User: The target is mRNA (guanine-N(7))-methyltransferase from Aegilops tauschii subsp. strangulata.

Target sequence: MAAAPHHLLYEFAKAALIKIFAFPYATVCDMYCNGGADTEKWADAQAGRYIGIDASASAVSSDDRELWENKWKPFTTEFIELNPSADDFEARLQEKGIQADIVCCMQNLQIVML

Starting binder: SKEIRELIRRFRELMDRIVKEGEESVDKGYGAAIFAQIPAPPLSEERRERLRRHIRENAKREGEEIEEFLRAV

Modelled complex:
């Protein structure tokens, strides 16, 4: 099935934004991370720490095969089961002591482009 | 192809707005927020300068790649 033009632009925009904002060793907090689908993109942009947040436990992936194959890139990941839409979300993040240089919700990018 | 040209125009405007908002957030003393419903936390001046420089340099380079990609669509 051929991808619709919106999906092609969405994937391109997502990759471009990651390249624009990620500076070396940056900490990123990715809300609605969808199993960490963008983890490789952040690692390729030389981010140092990736924190993926999703409400679904099954949406968190611990498969790091490409990261250990690329052992020259210091890069850490953490995945947290939290609902970014919950009223207490900011408080829960503060309890965990999360400090991020960049916070993103790429899911909203897809919605706006529809 | 009218629909595709309009989609491309909206894409350019959206990308420009996001980059501008990220630069503004950094100028105000915070990290960058990309469609996030929570604000990015405050950043030190050193980290803000690194982020601002990176956004400016990479937005120019990525802007050129975006225009090349759109020309091929």
């Amino acid at each position: 099935m051929a991808a619709a033009p919106h999906h092609l632009l969405y994937e391109f925009a997502k990759a471009a934004l990651i390249k624009i904002f990620a500076f070396p060793y940056a900490t990123v907090c990715d809300m609605y991370c969808n199993g960490g689908a963008d983890t490789e993109k952040w690692a390729d942009a030389q981010a140092g720490r990736y924190i993926g947040i999703d409400a679904s436990a099954s949406a968190v992936s611990s498969d790091d095969r490409e990261l250990w194959e690329n052992k020259w890139k210091p890069f850490t990941t953490e995945f947290i089961e939290l609902n970014p839409s919950a009223d207490d979300f900011e408080a829960r993040l503060q309890e965990k002591g999360i400090q991020a240089d960049i916070v993103c919700c790429m899911q909203n990018l897809q919605i706006v482009m529809l | 192809s009218k629909e595709i040209r309009e989609l491309i125009r909206r894409f350019r405007e959206l990308m420009d707005r996001i980059v501008k908002e990220g630069e503004e957030s950094v100028d105000k003393g915070y990290g960058a927020a990309i469609f996030a419903q929570i604000p990015a936390p405050p950043l030190s001046e050193e980290r803000r300068e690194r982020l601002r420089r990176h956004i400016r340099e990479n937005a120019k380079r990525e802007g050129e790649e975006i225009e090349e990609f759109l020309r091929a669509v």

Reply: All structures and outcomes here are computed predictions, untested by experiment.

User: What happens when the binder swaps I to R at position 34?

Reply: I34, on the binder's strand, packs against target F21, I102, C104 and M106 and pairs its backbone with V103 and C105. The swap scores far below the starting design. No reliable pose emerges, probably because this greasy site cannot accommodate a charge.

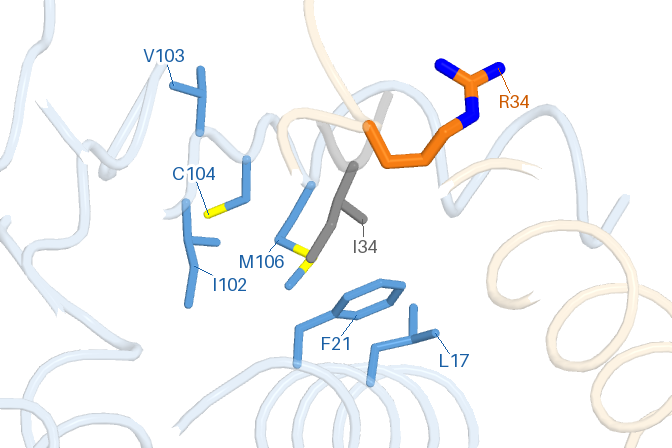
I to R at position 34 near target F21, I102, C104 and M106, with the old side chain gray, the new orange and target residues blue. Throughout, dashed lines are the polar contacts of just the one model drawn; the discussion ignores those that don't recur across predictions.

User: And I to V at position 55?

Reply: I55, in the second helix, rests on target F21. Valine scores about level, so the start remains the working design. It touches target I20 and F21, suggesting a smaller hydrophobic group suffices.

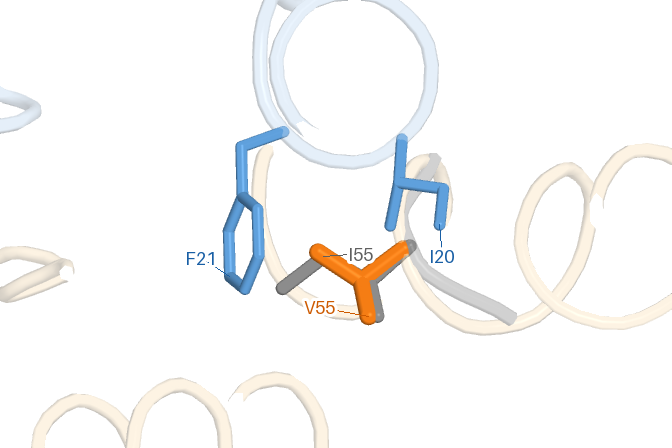
I to V at position 55, with target I20 and F21.

User: What about A to Y at position 32?

Reply: A32, on the strand, touches target F21 and hydrogen-bonds through its backbone to D101 and V103. Tyrosine scores far below the working design. The binder's placement becomes uncertain; the ring likely has no room between the paired strands and their neighbors.

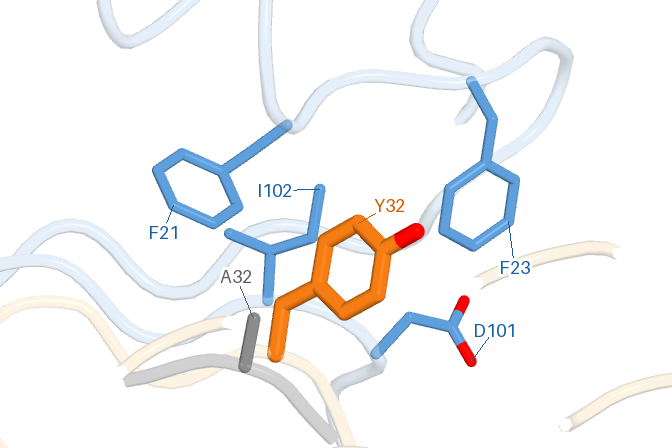
A to Y at position 32, with target F21, F23, D101 and I102.

User: How does I to T at position 66 fare?

Reply: I66, in the second helix, leans on target F12. This swap scores far above the working design and replaces it. Threonine still touches F12, while binder A36 gains target M31 and binder Q37 gains target Y32 and C105. A smaller side chain may let the binder settle differently, though the local contact doesn't explain the gain.

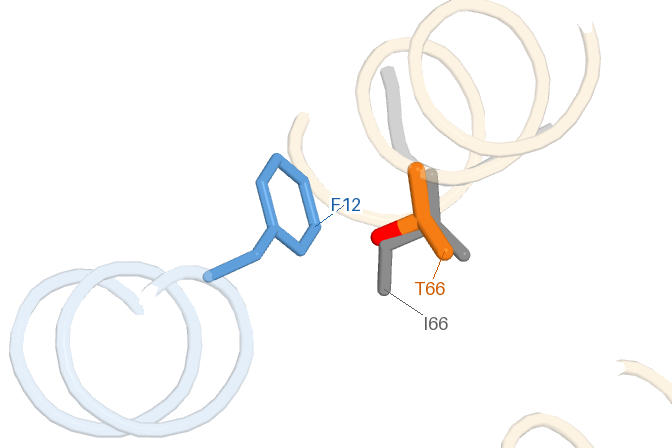
I to T at position 66, with target F12.

User: With T66 in place, what about P to R at position 41?

Reply: P41, in the loop after the strand, sits on target A100. Arginine scores below the working design. It adds a backbone bond to A100 and a salt bridge to target D101, but binder A36 and Q37 lose their recent gains. Proline's rigidity may matter more than extra bonds.

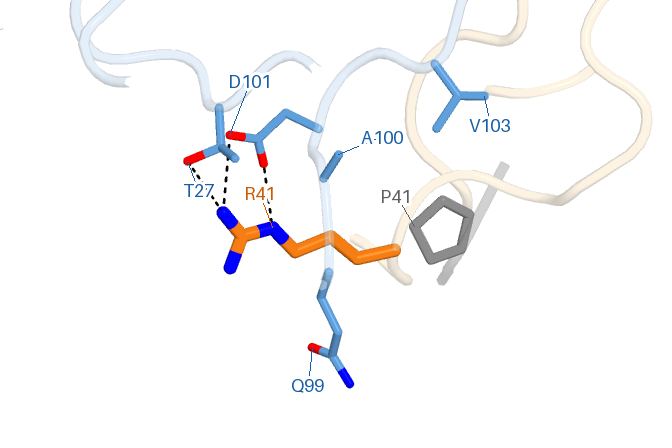
P to R at position 41, with target Q99, A100 and D101.

User: And F to R at position 35?

Reply: F35, just past the strand, covers target N108, L109 and V112, its backbone bonding to N108. The result scores far below the working design. Arginine finds no lasting contact and the binder shifts, presumably because the patch needs a nonpolar partner.

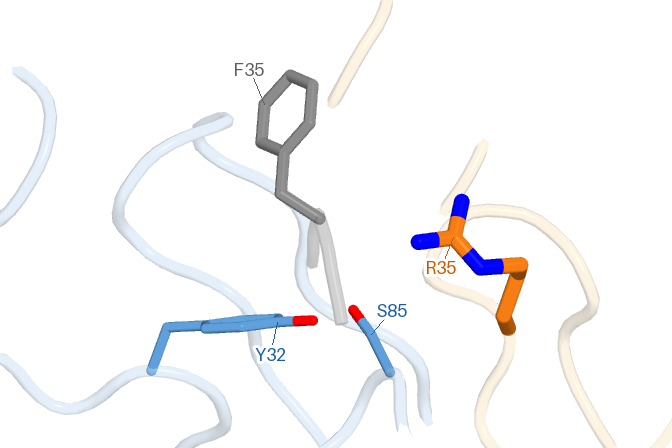
F to R at position 35, with target Y32 and S85.

User: What about F to L at position 35?

Reply: Leucine, replacing the same ring on target N108, L109 and V112, scores roughly even, and F35 stays. It loses V112 but keeps the rest, so hydrophobicity seems more important than aromaticity.

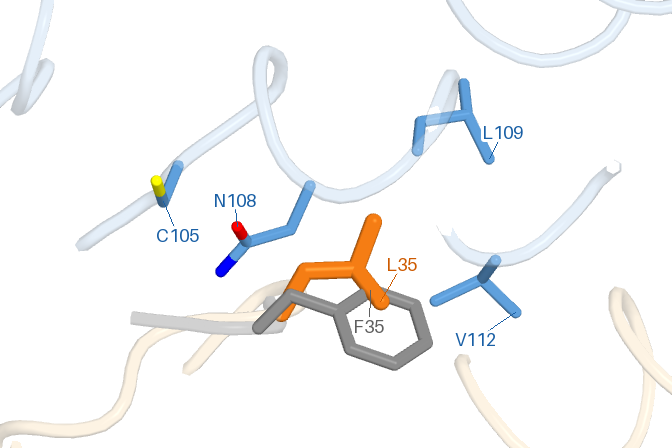
F to L at position 35, with target N108, L109 and V112.

User: What does Q to R at position 37 do?

Reply: Q37, in the loop, lies against target M31, Y32, P84 and C105. The swap scores below the working design. Arginine holds no stable contact, and binder A36 and I38 lose target M31. It may be too long or too charged for this niche.

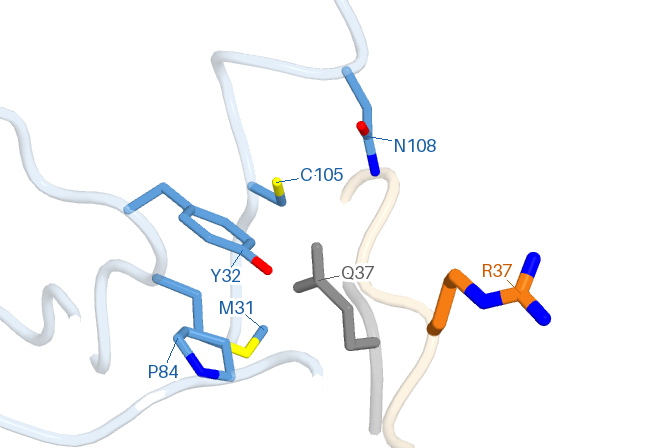
Q to R at position 37, with target M31, Y32, P84 and C105.

User: And A to L at position 32?

Reply: This is the alanine beside target F21, backbone-paired with D101 and V103. Leucine scores far below the working design. It only grazes target F23 and D101, and its backbone pairing disappears. As with tyrosine, bulk is the likely problem.

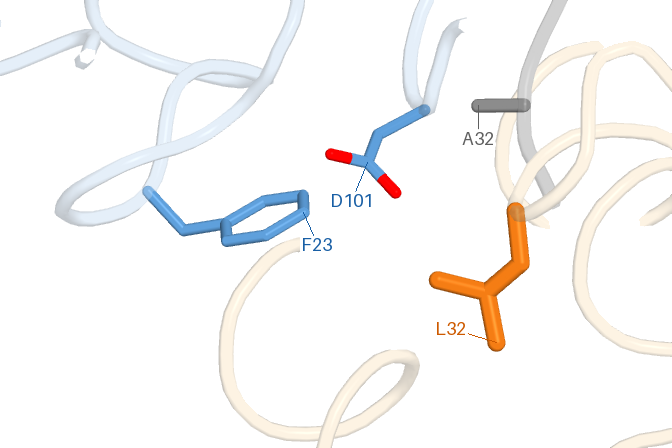
A to L at position 32, with target F23 and D101.

User: How about P to M at position 41?

Reply: Replacing the proline on target A100 with methionine scores far below the working design. Methionine just brushes target Q99, the pose moves, and the binder's first helix loses contacts with target V112 and M113. Again, proline may be holding the loop's shape.

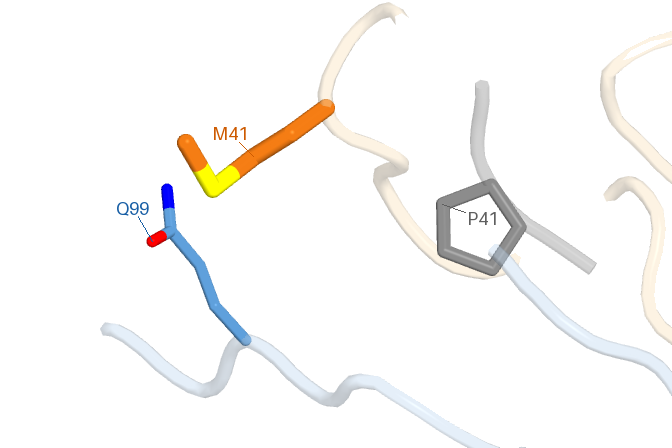
P to M at position 41, with target Q99.

User: What about A to I at position 36?

Reply: A36, in the loop, nestles against target M31, V103 and C104. Isoleucine scores far below the working design. No dependable pose is found, suggesting the space is too tight for a branched side chain.

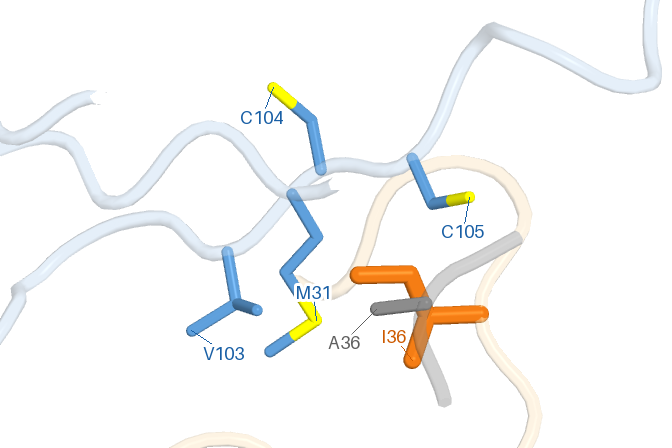
A to I at position 36, with target M31, V103 and C104.

User: And R to K at position 47?

Reply: R47, in the second helix, forms a salt bridge with target D101. Lysine scores below the working design. The bridge survives, but binder A36 and Q37 lose contacts. Charge alone seems insufficient; arginine's broader tip may set the geometry better.

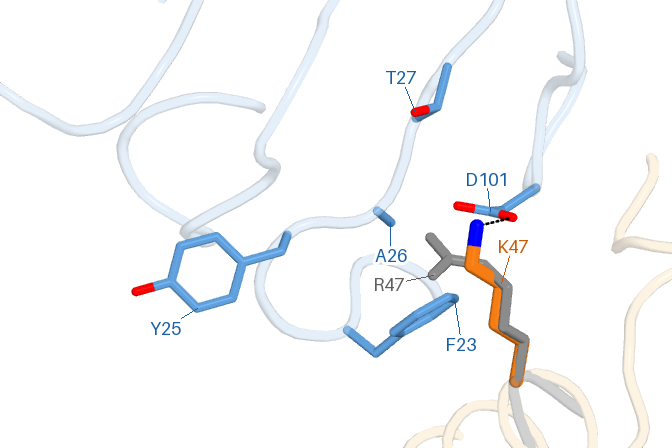
R to K at position 47, with target F23 and D101.

User: What happens with I to F at position 55?

Reply: In the working design, I55 touches target I20 and F21. The variant scores below that design. Phenylalanine keeps both partners, but binder L14, A36 and Q37 lose contacts. Since valine is tolerated, the larger ring may be nudging the binder aside.

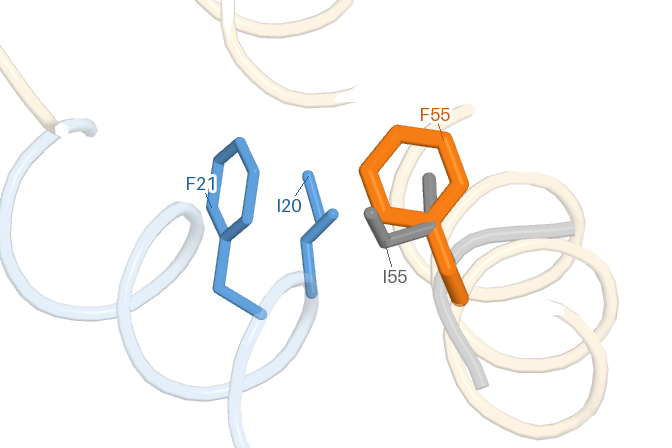
I to F at position 55, with target I20 and F21.

User: And T to E at position 66?

Reply: T66 rests on target F12. With glutamate, the binder scores far below the working design. That contact disappears and nothing steady replaces it, probably because a negative charge suits an aromatic face poorly.

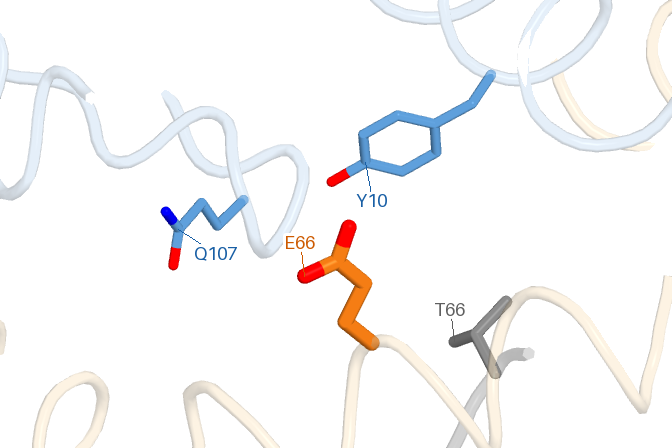
T to E at position 66, with target Y10 and Q107.

User: What about P to L at position 39?

Reply: P39, in the loop, only skims target E90 and V103. Leucine scores far below the working design. The predicted pose is unreliable. Such light contacts don't explain this; proline may instead be shaping the loop.

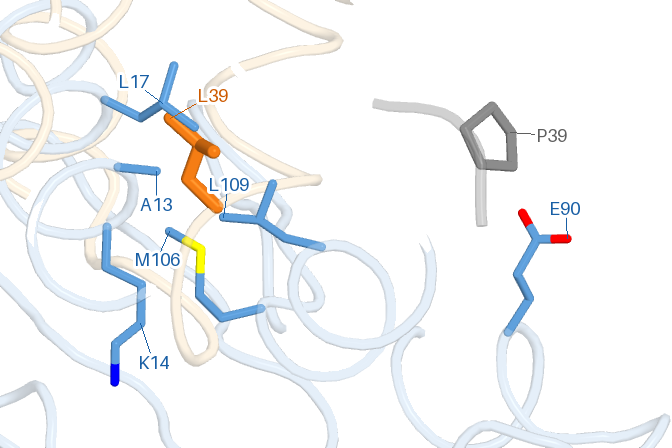
P to L at position 39, with target residues including L17, E90 and M106.

User: How does A to N at position 33 fare?

Reply: A33, on the strand, has only glancing contact with target V103. Asparagine scores above the working design and is carried forward. It packs against V103, and binder A32 gains target I102, though binder L14 loses target L109. The longer side chain probably seats the strand more snugly.

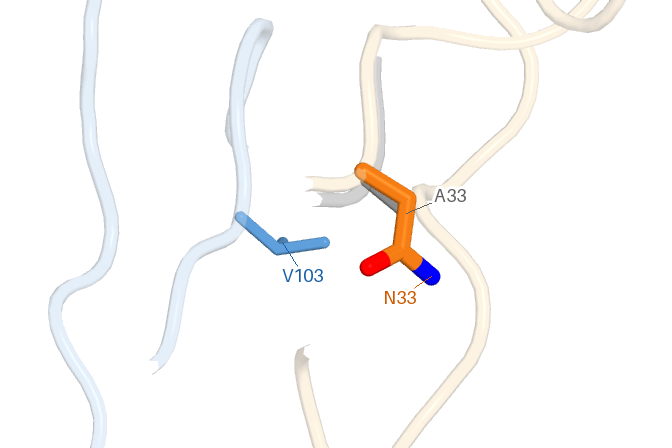
A to N at position 33, with target V103.

User: With N33 added, what about R to V at position 10?

Reply: R10, in the first helix, lightly touches target L114. This swap scores far below the working design. Valine makes no lasting contact, the binder shifts, and its F11 and L14 lose target M113 and V112. Arginine's reach may help anchor the helix, or valine may weaken the helix itself.

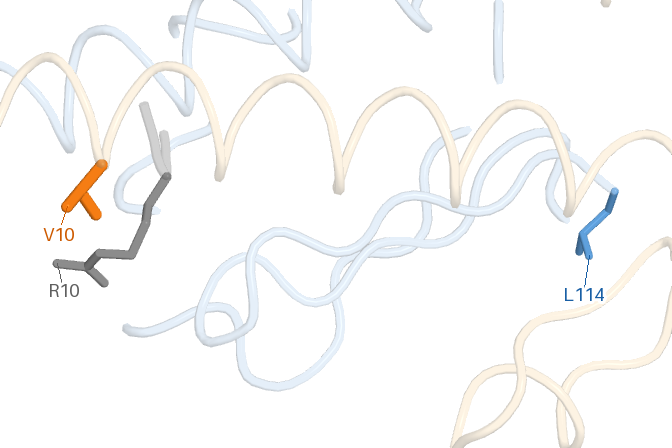
R to V at position 10, with target L114.

User: And L to R at position 51?

Reply: L51, in the second helix, packs against target F21 and F23. Arginine scores below the working design. It keeps F23 and forms a salt bridge with target D101, but loses F21, and binder N33 loses target V103. The bridge apparently cannot repay the lost packing.

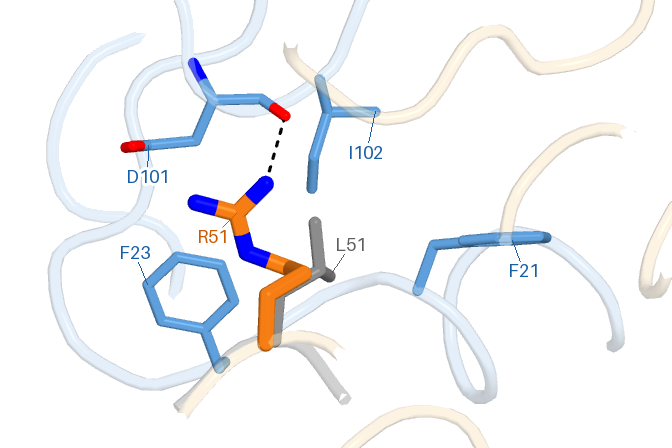
L to R at position 51, with target F21, F23 and D101.

User: What about P to T at position 41?

Reply: Here threonine replaces the proline on target A100, and it scores below the working design. It touches target Q99 and hydrogen-bonds to A100's backbone, but binder H54 loses backbone partners on target K19 and A22. All three replacements point toward proline's stiffness being useful.

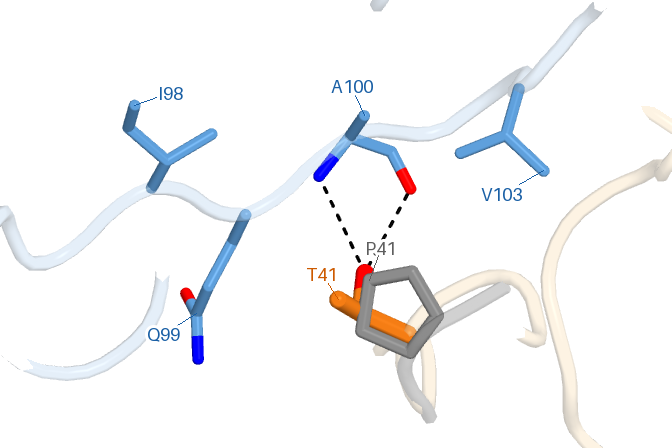
P to T at position 41, with target Q99 and A100.

User: Which design comes out best overall?

Reply: The one combining I to T at position 66 with A to N at position 33. It scores far above the start and has a confidently predicted interface.

Final binder: SKEIRELIRRFRELMDRIVKEGEESVDKGYGANIFAQIPAPPLSEERRERLRRHIRENAKREGEETEEFLRAV

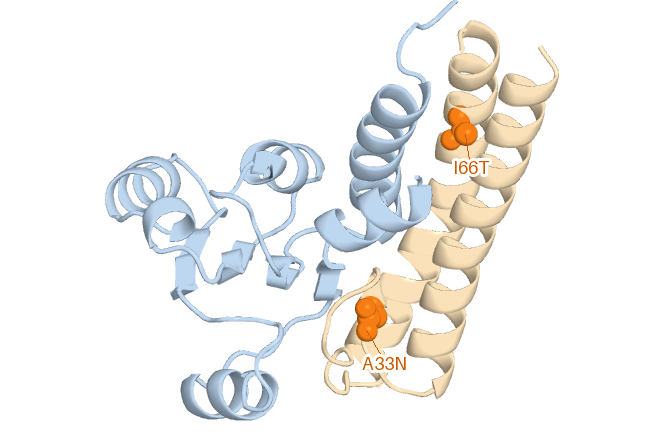
The final complex, with the target pale blue, the binder pale orange and the changed side chains as orange spheres.

User: What does this target want from a binder?

Reply: The predictions favor a strand paired with target D101, V103 and C105, flanked by helices covering nonpolar surface. Binder L7, F11, L14, M15 and I18 form the first helix's hydrophobic face, though none is varied here.

In and around the binder's strand, they favor alanine at 32 and 36, asparagine at 33, hydrophobic isoleucine at 34, phenylalanine or leucine at 35, glutamine at 37, and proline at 39 and 41. In its helices, they favor arginine at 10 and 47, leucine at 51, isoleucine or valine at 55, and small, uncharged threonine at 66.

They disfavor bulk at 32, 36 and 55, charge against nonpolar patches, replacing those loop prolines, and new salt bridges that come at the cost of packing.